# Substitutions in a minibinder against a bacterial cupin-type protein

A tryptophan on one strand of this bacterial cupin-type protein marks the site, an aromatic patch bordered by glycine-rich loops. The binder is a helical minibinder of 90 residues. All structures and outcomes here are computed, and no affinity measurement supports them.

Target: MSNVMAPCKTHVDTTDYEPFNGFEAVLEGDPDAKVAWLRTESGGEGVLYTGMFTAEPSTFRYVFGGDESFHVLDGDLDIAVDGGDTVTLAPGDIASFPKGATSTWALRAPLRKFFVISG

Starting binder: MTLKEAAEELKAYVEKVIKEKAPDNLILHAIASVIKEPMINSPKLARFLHFQIGGHVDVIEEEESASEEVVEEIKKKLDELGKAVEEANQ

Backbone model:
């Protein structure tokens, strides 16, 4: 039996969103966050979670459970890593955060990003 | 056990630990807070959150911020949740 997963495809304009509530805390506003999964399973060992993510202006706590890289398509936000730097992001920016980082996200505009999480 | 039953059993235990032993443990609060309707209603989100909760448990264990007995019981309930998550994604 083959262990090779089939390829899959989506588009940045997907409408396949479902609610997302994976924040450690919401500090201000309502993220009304949504995720449109492309994959939730790795073809190899470990984990792979990838897809599109949206959220509304808000401030929330998030712990990176895996290494996350993402491309901001729309948004205006700060991600402040506890004990580290604050990263300011705008459309076109690509950022990466390591597993175990604890952070505060402050969204000033609606966010739309493509993300890849591995662990 | 269904996804809902397994998730609620884990949440109930964590809330009990918070109330009785560790009211200021932010990681335990985070675990309890994600077990809600979105997780219970979405097999893919549940798979992701099961993964995230596993990471939180690893941190608690490494930092010894909860007793070995608490960690072992959370792991047991997390394993049951994992089985229910995978069944829901079949």
């Amino acid at each position: 039996m083959s262990n090779v997963m089939a390829p899959c495809k989506t588009h940045v304009d997907t409408t396949d969103y479902e609610p997302f509530n994976g924040f450690e805390a919401v500090l201000e506003g309502d993220p009304d966050a949504k995720v449109a999964w492309l994959r939730t399973e790795s073809g190899g060992e470990g984990v792979l979670y990838t897809g599109m993510f949206t959220a509304e202006p808000s401030t929330f706590r998030y712990v990176f459970g895996g290494d996350e890289s993402f491309h901001v398509l729309d948004g205006d936000l700060d991600i402040a890593v506890d004990g580290g730097d604050t990263v300011t992001l705008a459309p076109g920016d690509i950022a990466s955060f390591p597993k175990g980082a604890t952070s505060t996200w402050a969204l000033r505009a609606p966010l739309r990003k493509f993300f890849v999480i591995s662990g | 056990m269904t996804l809902k039953e397994a998730a609620e059993e884990l949440k109930a235990y964590v809330e009990k630990v918070i109330k009785e032993k560790a009211p200021d443990n932010l990681i335990l609060h985070a675990i309890a807070s994600v077990i809600k309707e979105p997780m219970i209603n979405s097999p893919k989100l549940a798979r992701f959150l099961h993964f995230q909760i596993g990471g939180h448990v690893d941190v608690i264990e490494e930092e010894e911020s909860a007793s070995e007995e608490v960690v072992e019981e959370i792991k047991k309930k997390l394993d049951e949740l994992g089985k229910a998550v995978e069944e829901a994604n079949q």

The starting design lays helix 4 across the target's F20, W37 and Y49, while helices 2 and 3 meet the target stretch from P19 to E24. Substitutions always refer to the binder. Each variant is compared with the parent sequence, the best design up to that point.

Variant 1 is P38E+F48L. Binder P38 rests on target P19 and N21, and binder F48 on target F20, W37, Y49 and I117. Predicted binding is much weaker. E38 keeps only N21, and L48 no longer reaches F20 or I117. Leucine may be too short to span the aromatic patch, though either substitution could contribute.

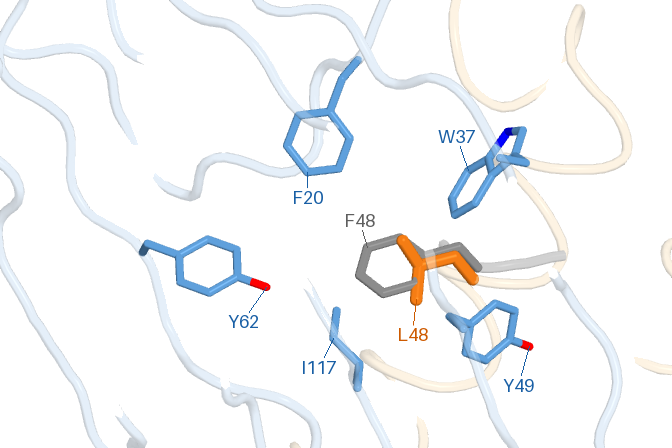
F48L near target F20, W37, Y49 and I117, with the old side chain gray, the new one orange and target residues blue. These views use one predicted model apiece and draw its polar contacts as dashes; the text follows the consensus of the predictions, so the two can differ.

Variant 2 is M39Q+L45I. Binder M39 only brushes target N21, and L45 lies against target F20. The modelled interaction gets weaker. Q39 hydrogen-bonds to the target backbone at N21 and G22, while I45 trades F20 for E18 and W37. Neighbouring binder residues lose contacts to target N21 and T40, which may outweigh the new bonds.

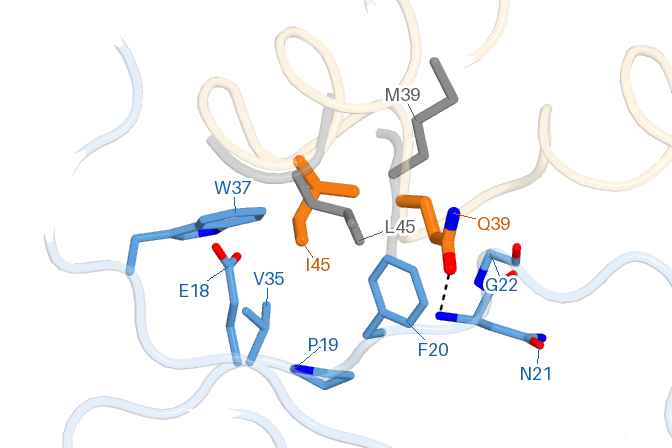
M39Q+L45I near target E18, F20, N21, G22 and W37.

Variant 3 is R47N+L49N. Binder R47 hydrogen-bonds and packs with target T40 and Y49, while L49 grazes target N21 and G22. The pair is expected to hurt badly. No reliable bound arrangement emerges. Asparagine lacks arginine's reach and leucine's hydrophobic bulk, and either loss could matter.

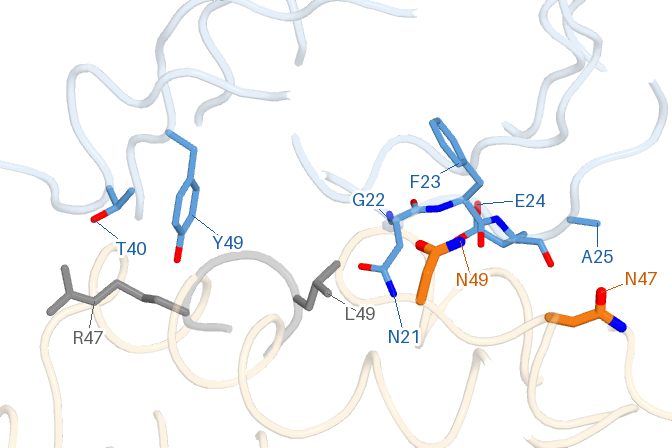
R47N+L49N superposed on the parent pose, near target N21, G22, T40 and Y49.

Variant 4 is F48T+F51H. Binder F48 covers the aromatic patch, and F51 sits on target V47, Y49, G65 and G66. Predicted binding is far weaker, and the binder's placement becomes uncertain. Making both side chains smaller and more polar probably removes much of the hydrophobic surface that seats helix 4.

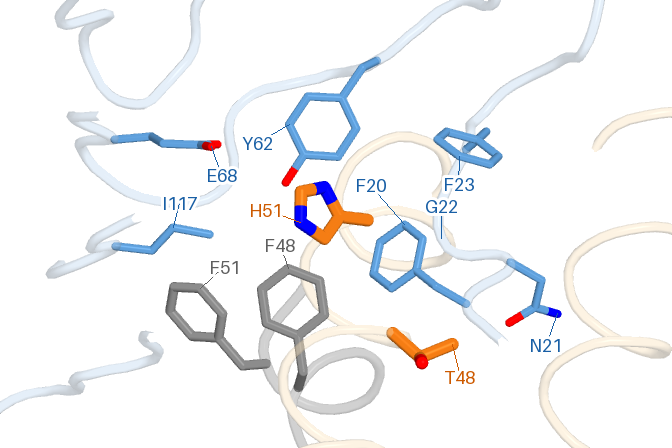
F48T+F51H superposed on the parent pose, near target F20, Y62 and I117.

Variant 5 is L45Y+F48V. Binder L45 and F48 share target F20, with F48 also covering W37, Y49 and I117. The change is predicted to impair binding severely, leaving no dependable model of the complex. An aromatic ring one helical turn away apparently cannot compensate for a short side chain at 48.

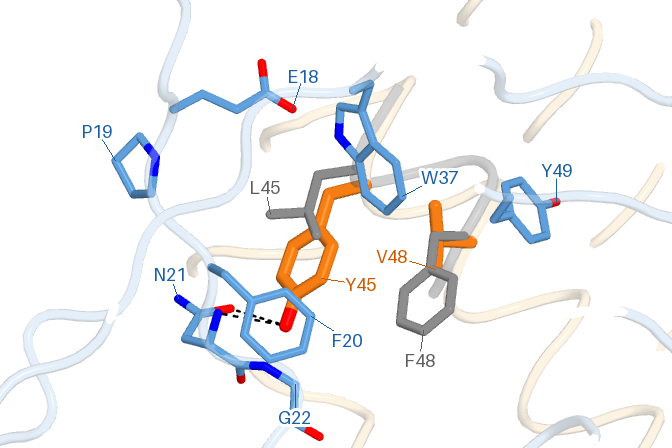
L45Y+F48V near target F20, W37 and Y49.

Variant 6 is P38A+H56N. Binder P38 touches target P19 and N21, while H56 hydrogen-bonds to target E24 and leans on V63. The modelled interaction gets much weaker. The binding geometry is unresolved, so contacts offer no explanation, although proline's rigidity may help shape helix 3.

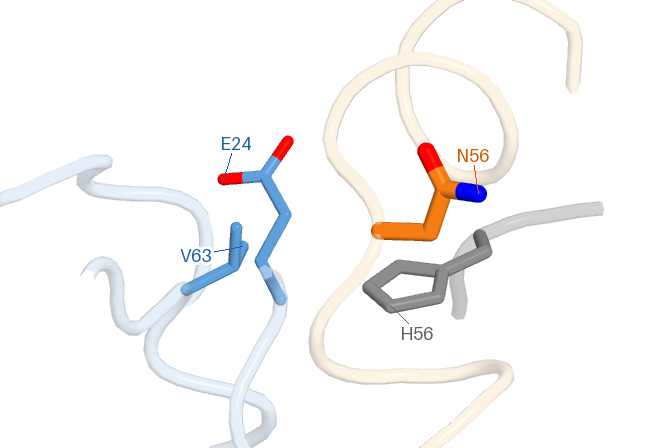
H56N near target E24 and V63.

Variant 7 is P38L+H56A, replacing the same proline on target P19 and N21 and the same histidine on target E24 and V63. Predicted binding is weaker. L38 makes no lasting contact, and A56 hardly reaches V63. Binder D58 and V59 pick up target K99 and G100, apparently too little to offset the losses.

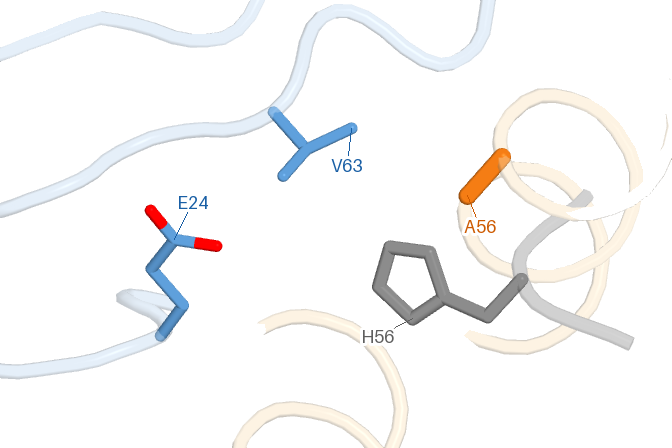
H56A near target E24 and V63.

Variant 8 is L26I+L45N+F51M. Binder L26 has no stable target contact, L45 touches target F20, and F51 covers target V47, Y49, G65 and G66. The modelled interaction gets stronger, and this becomes the parent sequence. N45 hydrogen-bonds to target W37 and the P19 backbone, M51 keeps most of the ring's contacts, and I26 remains unengaged. Binder K36 also gains a bond to the target F23 backbone. Asparagine plausibly suits the polar edge of the patch, but its contribution is not isolated.

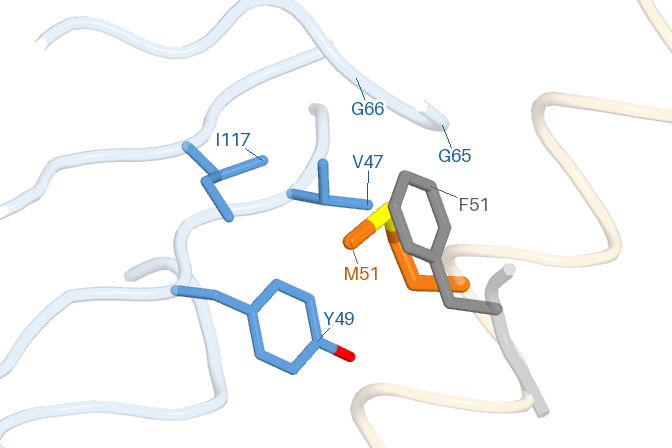
F51M near target V47, Y49, G65 and G66.

Variant 9 is E37M+Q52W. Binder E37 skims target N21, and in this parent Q52 hydrogen-bonds to the target G22 backbone. The substitutions are expected to hurt considerably. M37 makes no persistent contact. W52 packs against target G22, E24 and Y62 and bonds to the V63 backbone, but binder K36 loses target F23 and P38 loses F20. The bulky indole may displace that loop.

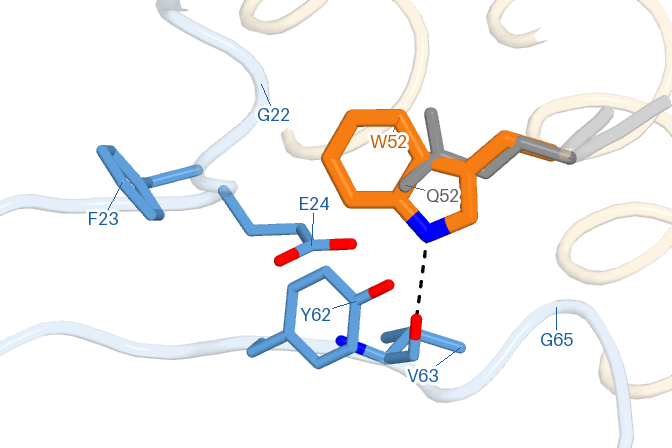
Q52W near target G22, E24, Y62 and V63.

Variant 10 is A30L+H56D. Binder A30 lies just within reach of target E24 and V63, and H56 rests on V63. Predicted binding is much weaker. L30 packs on E24, but D56 disengages, and binder S33, K36 and M39 all lose contacts. Aspartate may be repelled by E24, and leucine may crowd a tight spot.

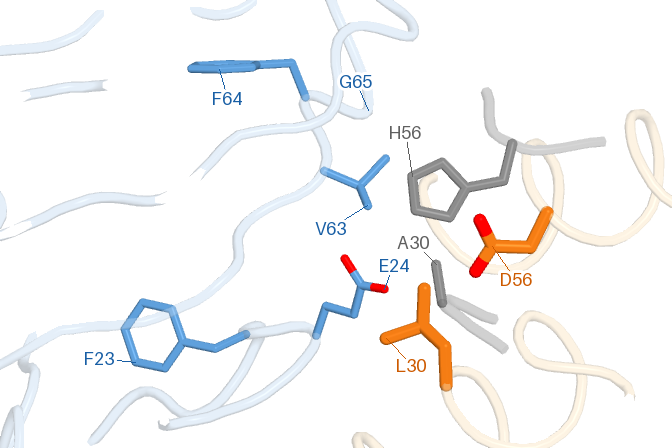
A30L+H56D near target E24 and V63.

Variant 11 is K44H+F48M. Binder K44 lies on target W37 and T40, and F48 on target F20, W37, Y49 and I117. Predicted binding is essentially unchanged, and the parent sequence stays. H44 keeps the lysine's packing and adds a hydrogen bond to T40. M48 retains F20, W37 and I117, exchanging Y49 for Y62. Methionine's length may let it span the patch where leucine falls short, although H44 could mask a cost.

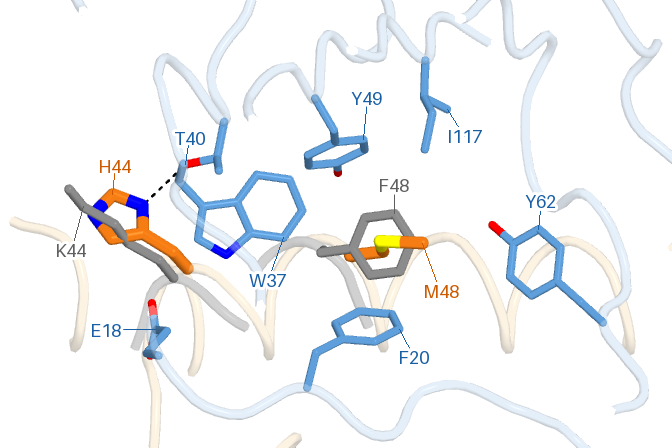
K44H+F48M near target F20, W37, T40, Y62 and I117.

Variant 12 is I27Y+M51I. Binder I27 has no regular partner on the target, while M51 touches target V47, Y49 and G65. The pair is predicted to improve binding and is carried forward. Y27 packs on target V63, G100 and T102 and hydrogen-bonds to the G100 backbone, and binder I26 now reaches T102. I51 keeps only V47 and Y49, so the tyrosine's new foothold is the likelier cause.

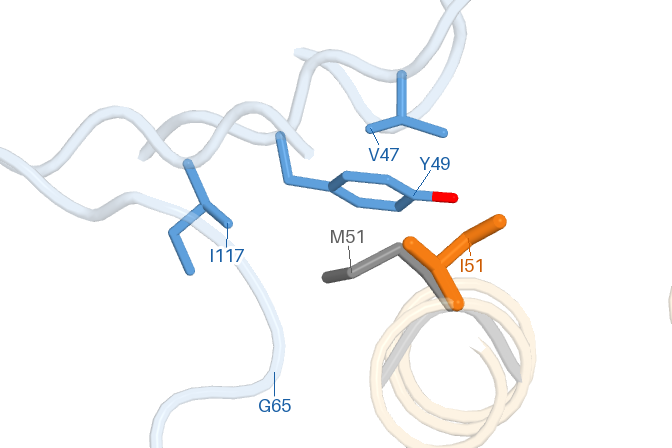
M51I near target V47, Y49 and G65.

Variant 13 is Q52V+H56M. Binder Q52 now hydrogen-bonds to target Y62 and the G66 backbone and packs on G65, while H56 touches target V63. The modelled interaction weakens. M56 preserves the V63 contact, but V52 keeps only G65, and binder N45 loses a bond to target E18. Valine's inability to replace the amide's hydrogen bonds is a plausible reason.

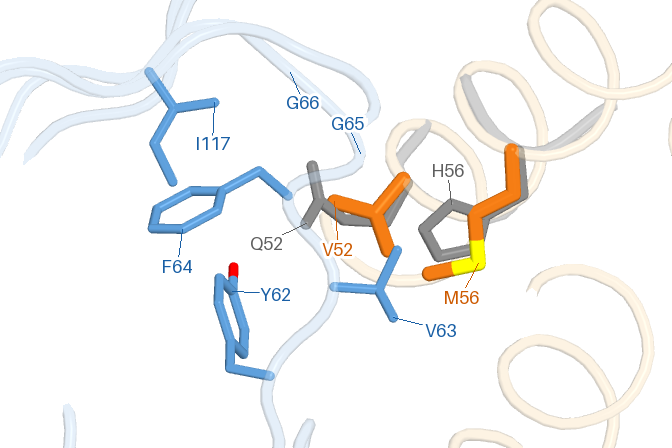
Q52V+H56M near target Y62, V63, G65 and G66.

Variant 14 is R47K+G55Y. Binder R47 hydrogen-bonds to target T40 and Y49 and forms a salt bridge with E41, while G55 barely meets target G65 and K99. Predicted binding is far weaker. K47 stays on T40 and Y49 but lacks the salt bridge. Y55 packs on target V63, K99 and G100, while binder Y27 loses V63 and its bond to G100. The two tyrosines may compete for one surface.

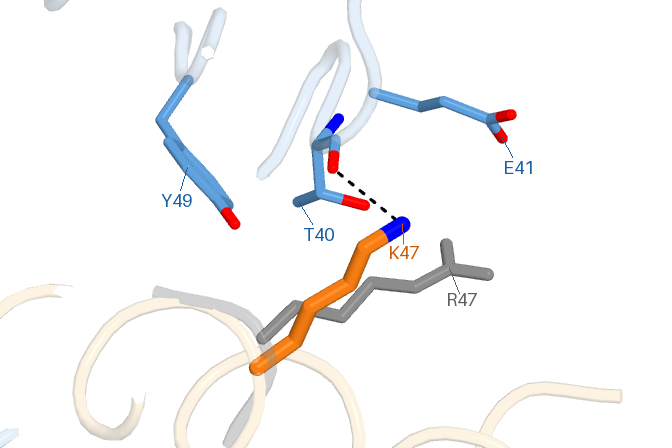
R47K near target T40, E41 and Y49.

Variant 15 is I26L+S33N. Binder I26 touches target T102, and S33 touches target E24. This is expected to hurt substantially. L26 keeps T102, and N33 adds a bond to the E24 backbone. The local contacts do not explain the drop, but binder Q52 moves from target Y62 and G65 to G22, suggesting a less favorable seating.

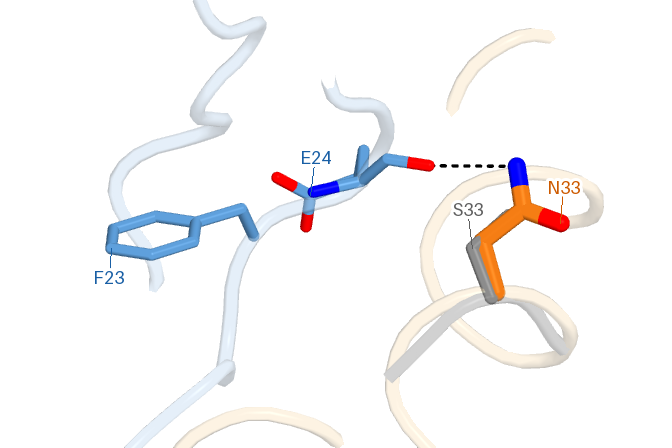
S33N near target F23 and E24.

Variant 16 is I26E+D58K. Binder I26 rests on target T102, and D58 forms a salt bridge with target K99. The modelled interaction gets much weaker, with no trustworthy placement of the binder. Like charges may be responsible, since K58 would face K99 and E26 would lie near target E24.

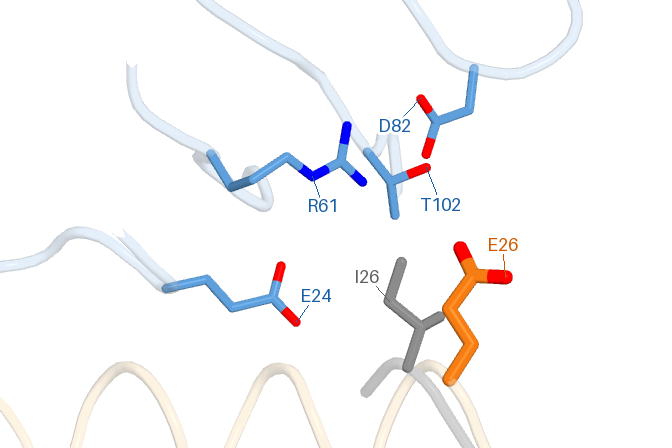
I26E superposed on the parent pose, near target E24, R61 and T102.

Variant 17 is E37H+R47Y+G55V. Binder R47 engages target T40, E41 and Y49, whereas E37 only grazes target N21 and G55 only grazes target G65 and K99. The combination is predicted to impair binding greatly, and the complex cannot be modelled with confidence. Lost charge at 47 and added bulk at 55 are both possible causes.

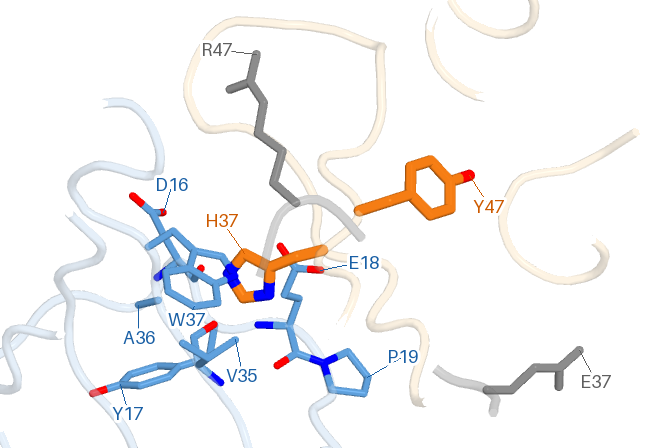
E37H+R47Y superposed on the parent pose, near target E18, P19 and W37.

Variant 18 is R47K+I51F. Binder R47 bonds to target T40, E41 and Y49, and I51 touches target V47 and Y49. Predicted binding is stronger, making this the parent sequence. K47 keeps all those partners, including the E41 salt bridge, and the restored F51 extends to target G65, G66, I117 and G119. A flat ring probably fits well against these glycines. Lysine is evidently acceptable at 47, which points toward G55Y as the problem in variant 14.

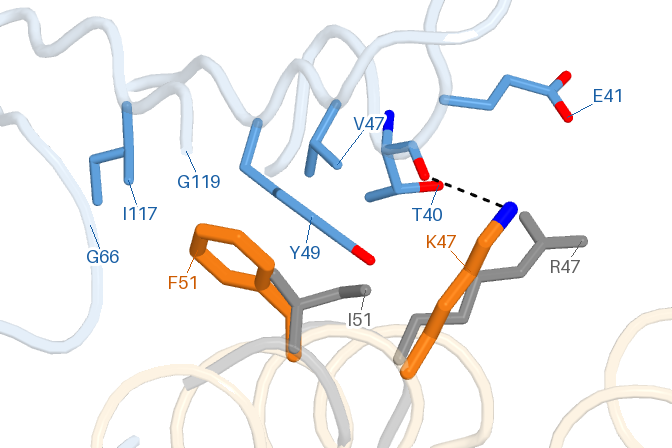
R47K+I51F near target T40, E41, V47, Y49, G66, I117 and G119.

Variant 19 is V34A+Q52R. Binder V34 packs on target G22, and Q52 hydrogen-bonds to target Y62 and the G65 backbone. The pair is expected to hurt. R52 forms a salt bridge with target E24 and bonds to the G22 and V63 backbones, but A34 loses contact, and binder I26 comes off E24 and V63. The lost packing may cost more than the salt bridge returns.

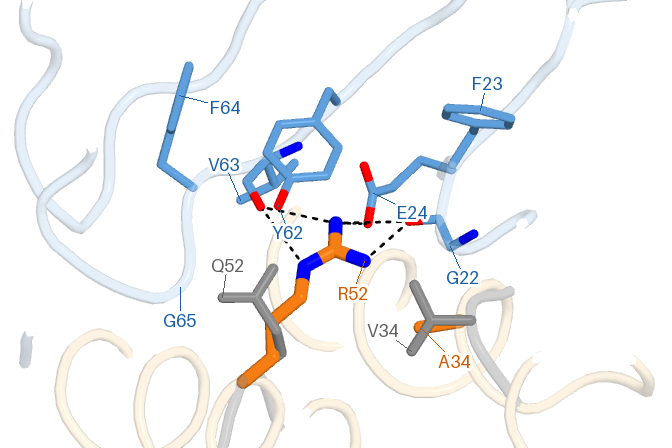
V34A+Q52R near target G22, E24, Y62 and V63.

The best design overall is variant 18, which differs from the start by L26I+I27Y+L45N+R47K. Its predicted binding is far stronger than the starting design's, and its interface is modelled with confidence.

Final binder: MTLKEAAEELKAYVEKVIKEKAPDNIYLHAIASVIKEPMINSPKNAKFLHFQIGGHVDVIEEEESASEEVVEEIKKKLDELGKAVEEANQ

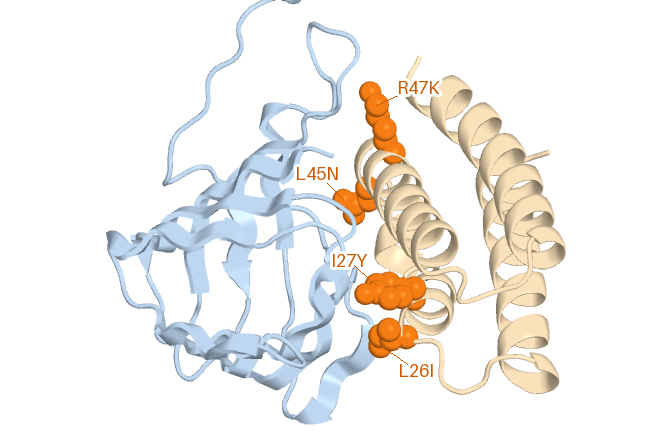
The final complex, with the target pale blue, the binder pale orange and side chains that differ from the start as orange spheres.

Because every variant combines substitutions, preferences at single positions are inferences. The predictions favor a hydrophobic centre on helix 4. Binder position 48 calls for phenylalanine, or possibly methionine, across target F20, W37 and I117. Position 51 accepts several hydrophobic side chains, with phenylalanine covering the most surface around target V47 and Y49.

Around this centre, the predictions favor polar side chains matched to their partners: asparagine at binder 45 for target E18, P19 and W37, lysine or arginine at 47 for T40 and E41, glutamine at 52 for Y62 and G65, and aspartate at 58 for K99. Binder I26 and Y27 extend the interface over target V63, G100 and T102, while P38 on the P19–N21 loop and H56 on V63 appear worth keeping.

The predictions disfavor shorter side chains at binder 48, added bulk at 30 or 55, replacement of Q52, acidic residues near target E24, and a positive charge opposite target K99. New contacts often accompany weaker predicted binding when established ones are lost elsewhere, so this target appears to favor additions that leave the rest of the interface seated.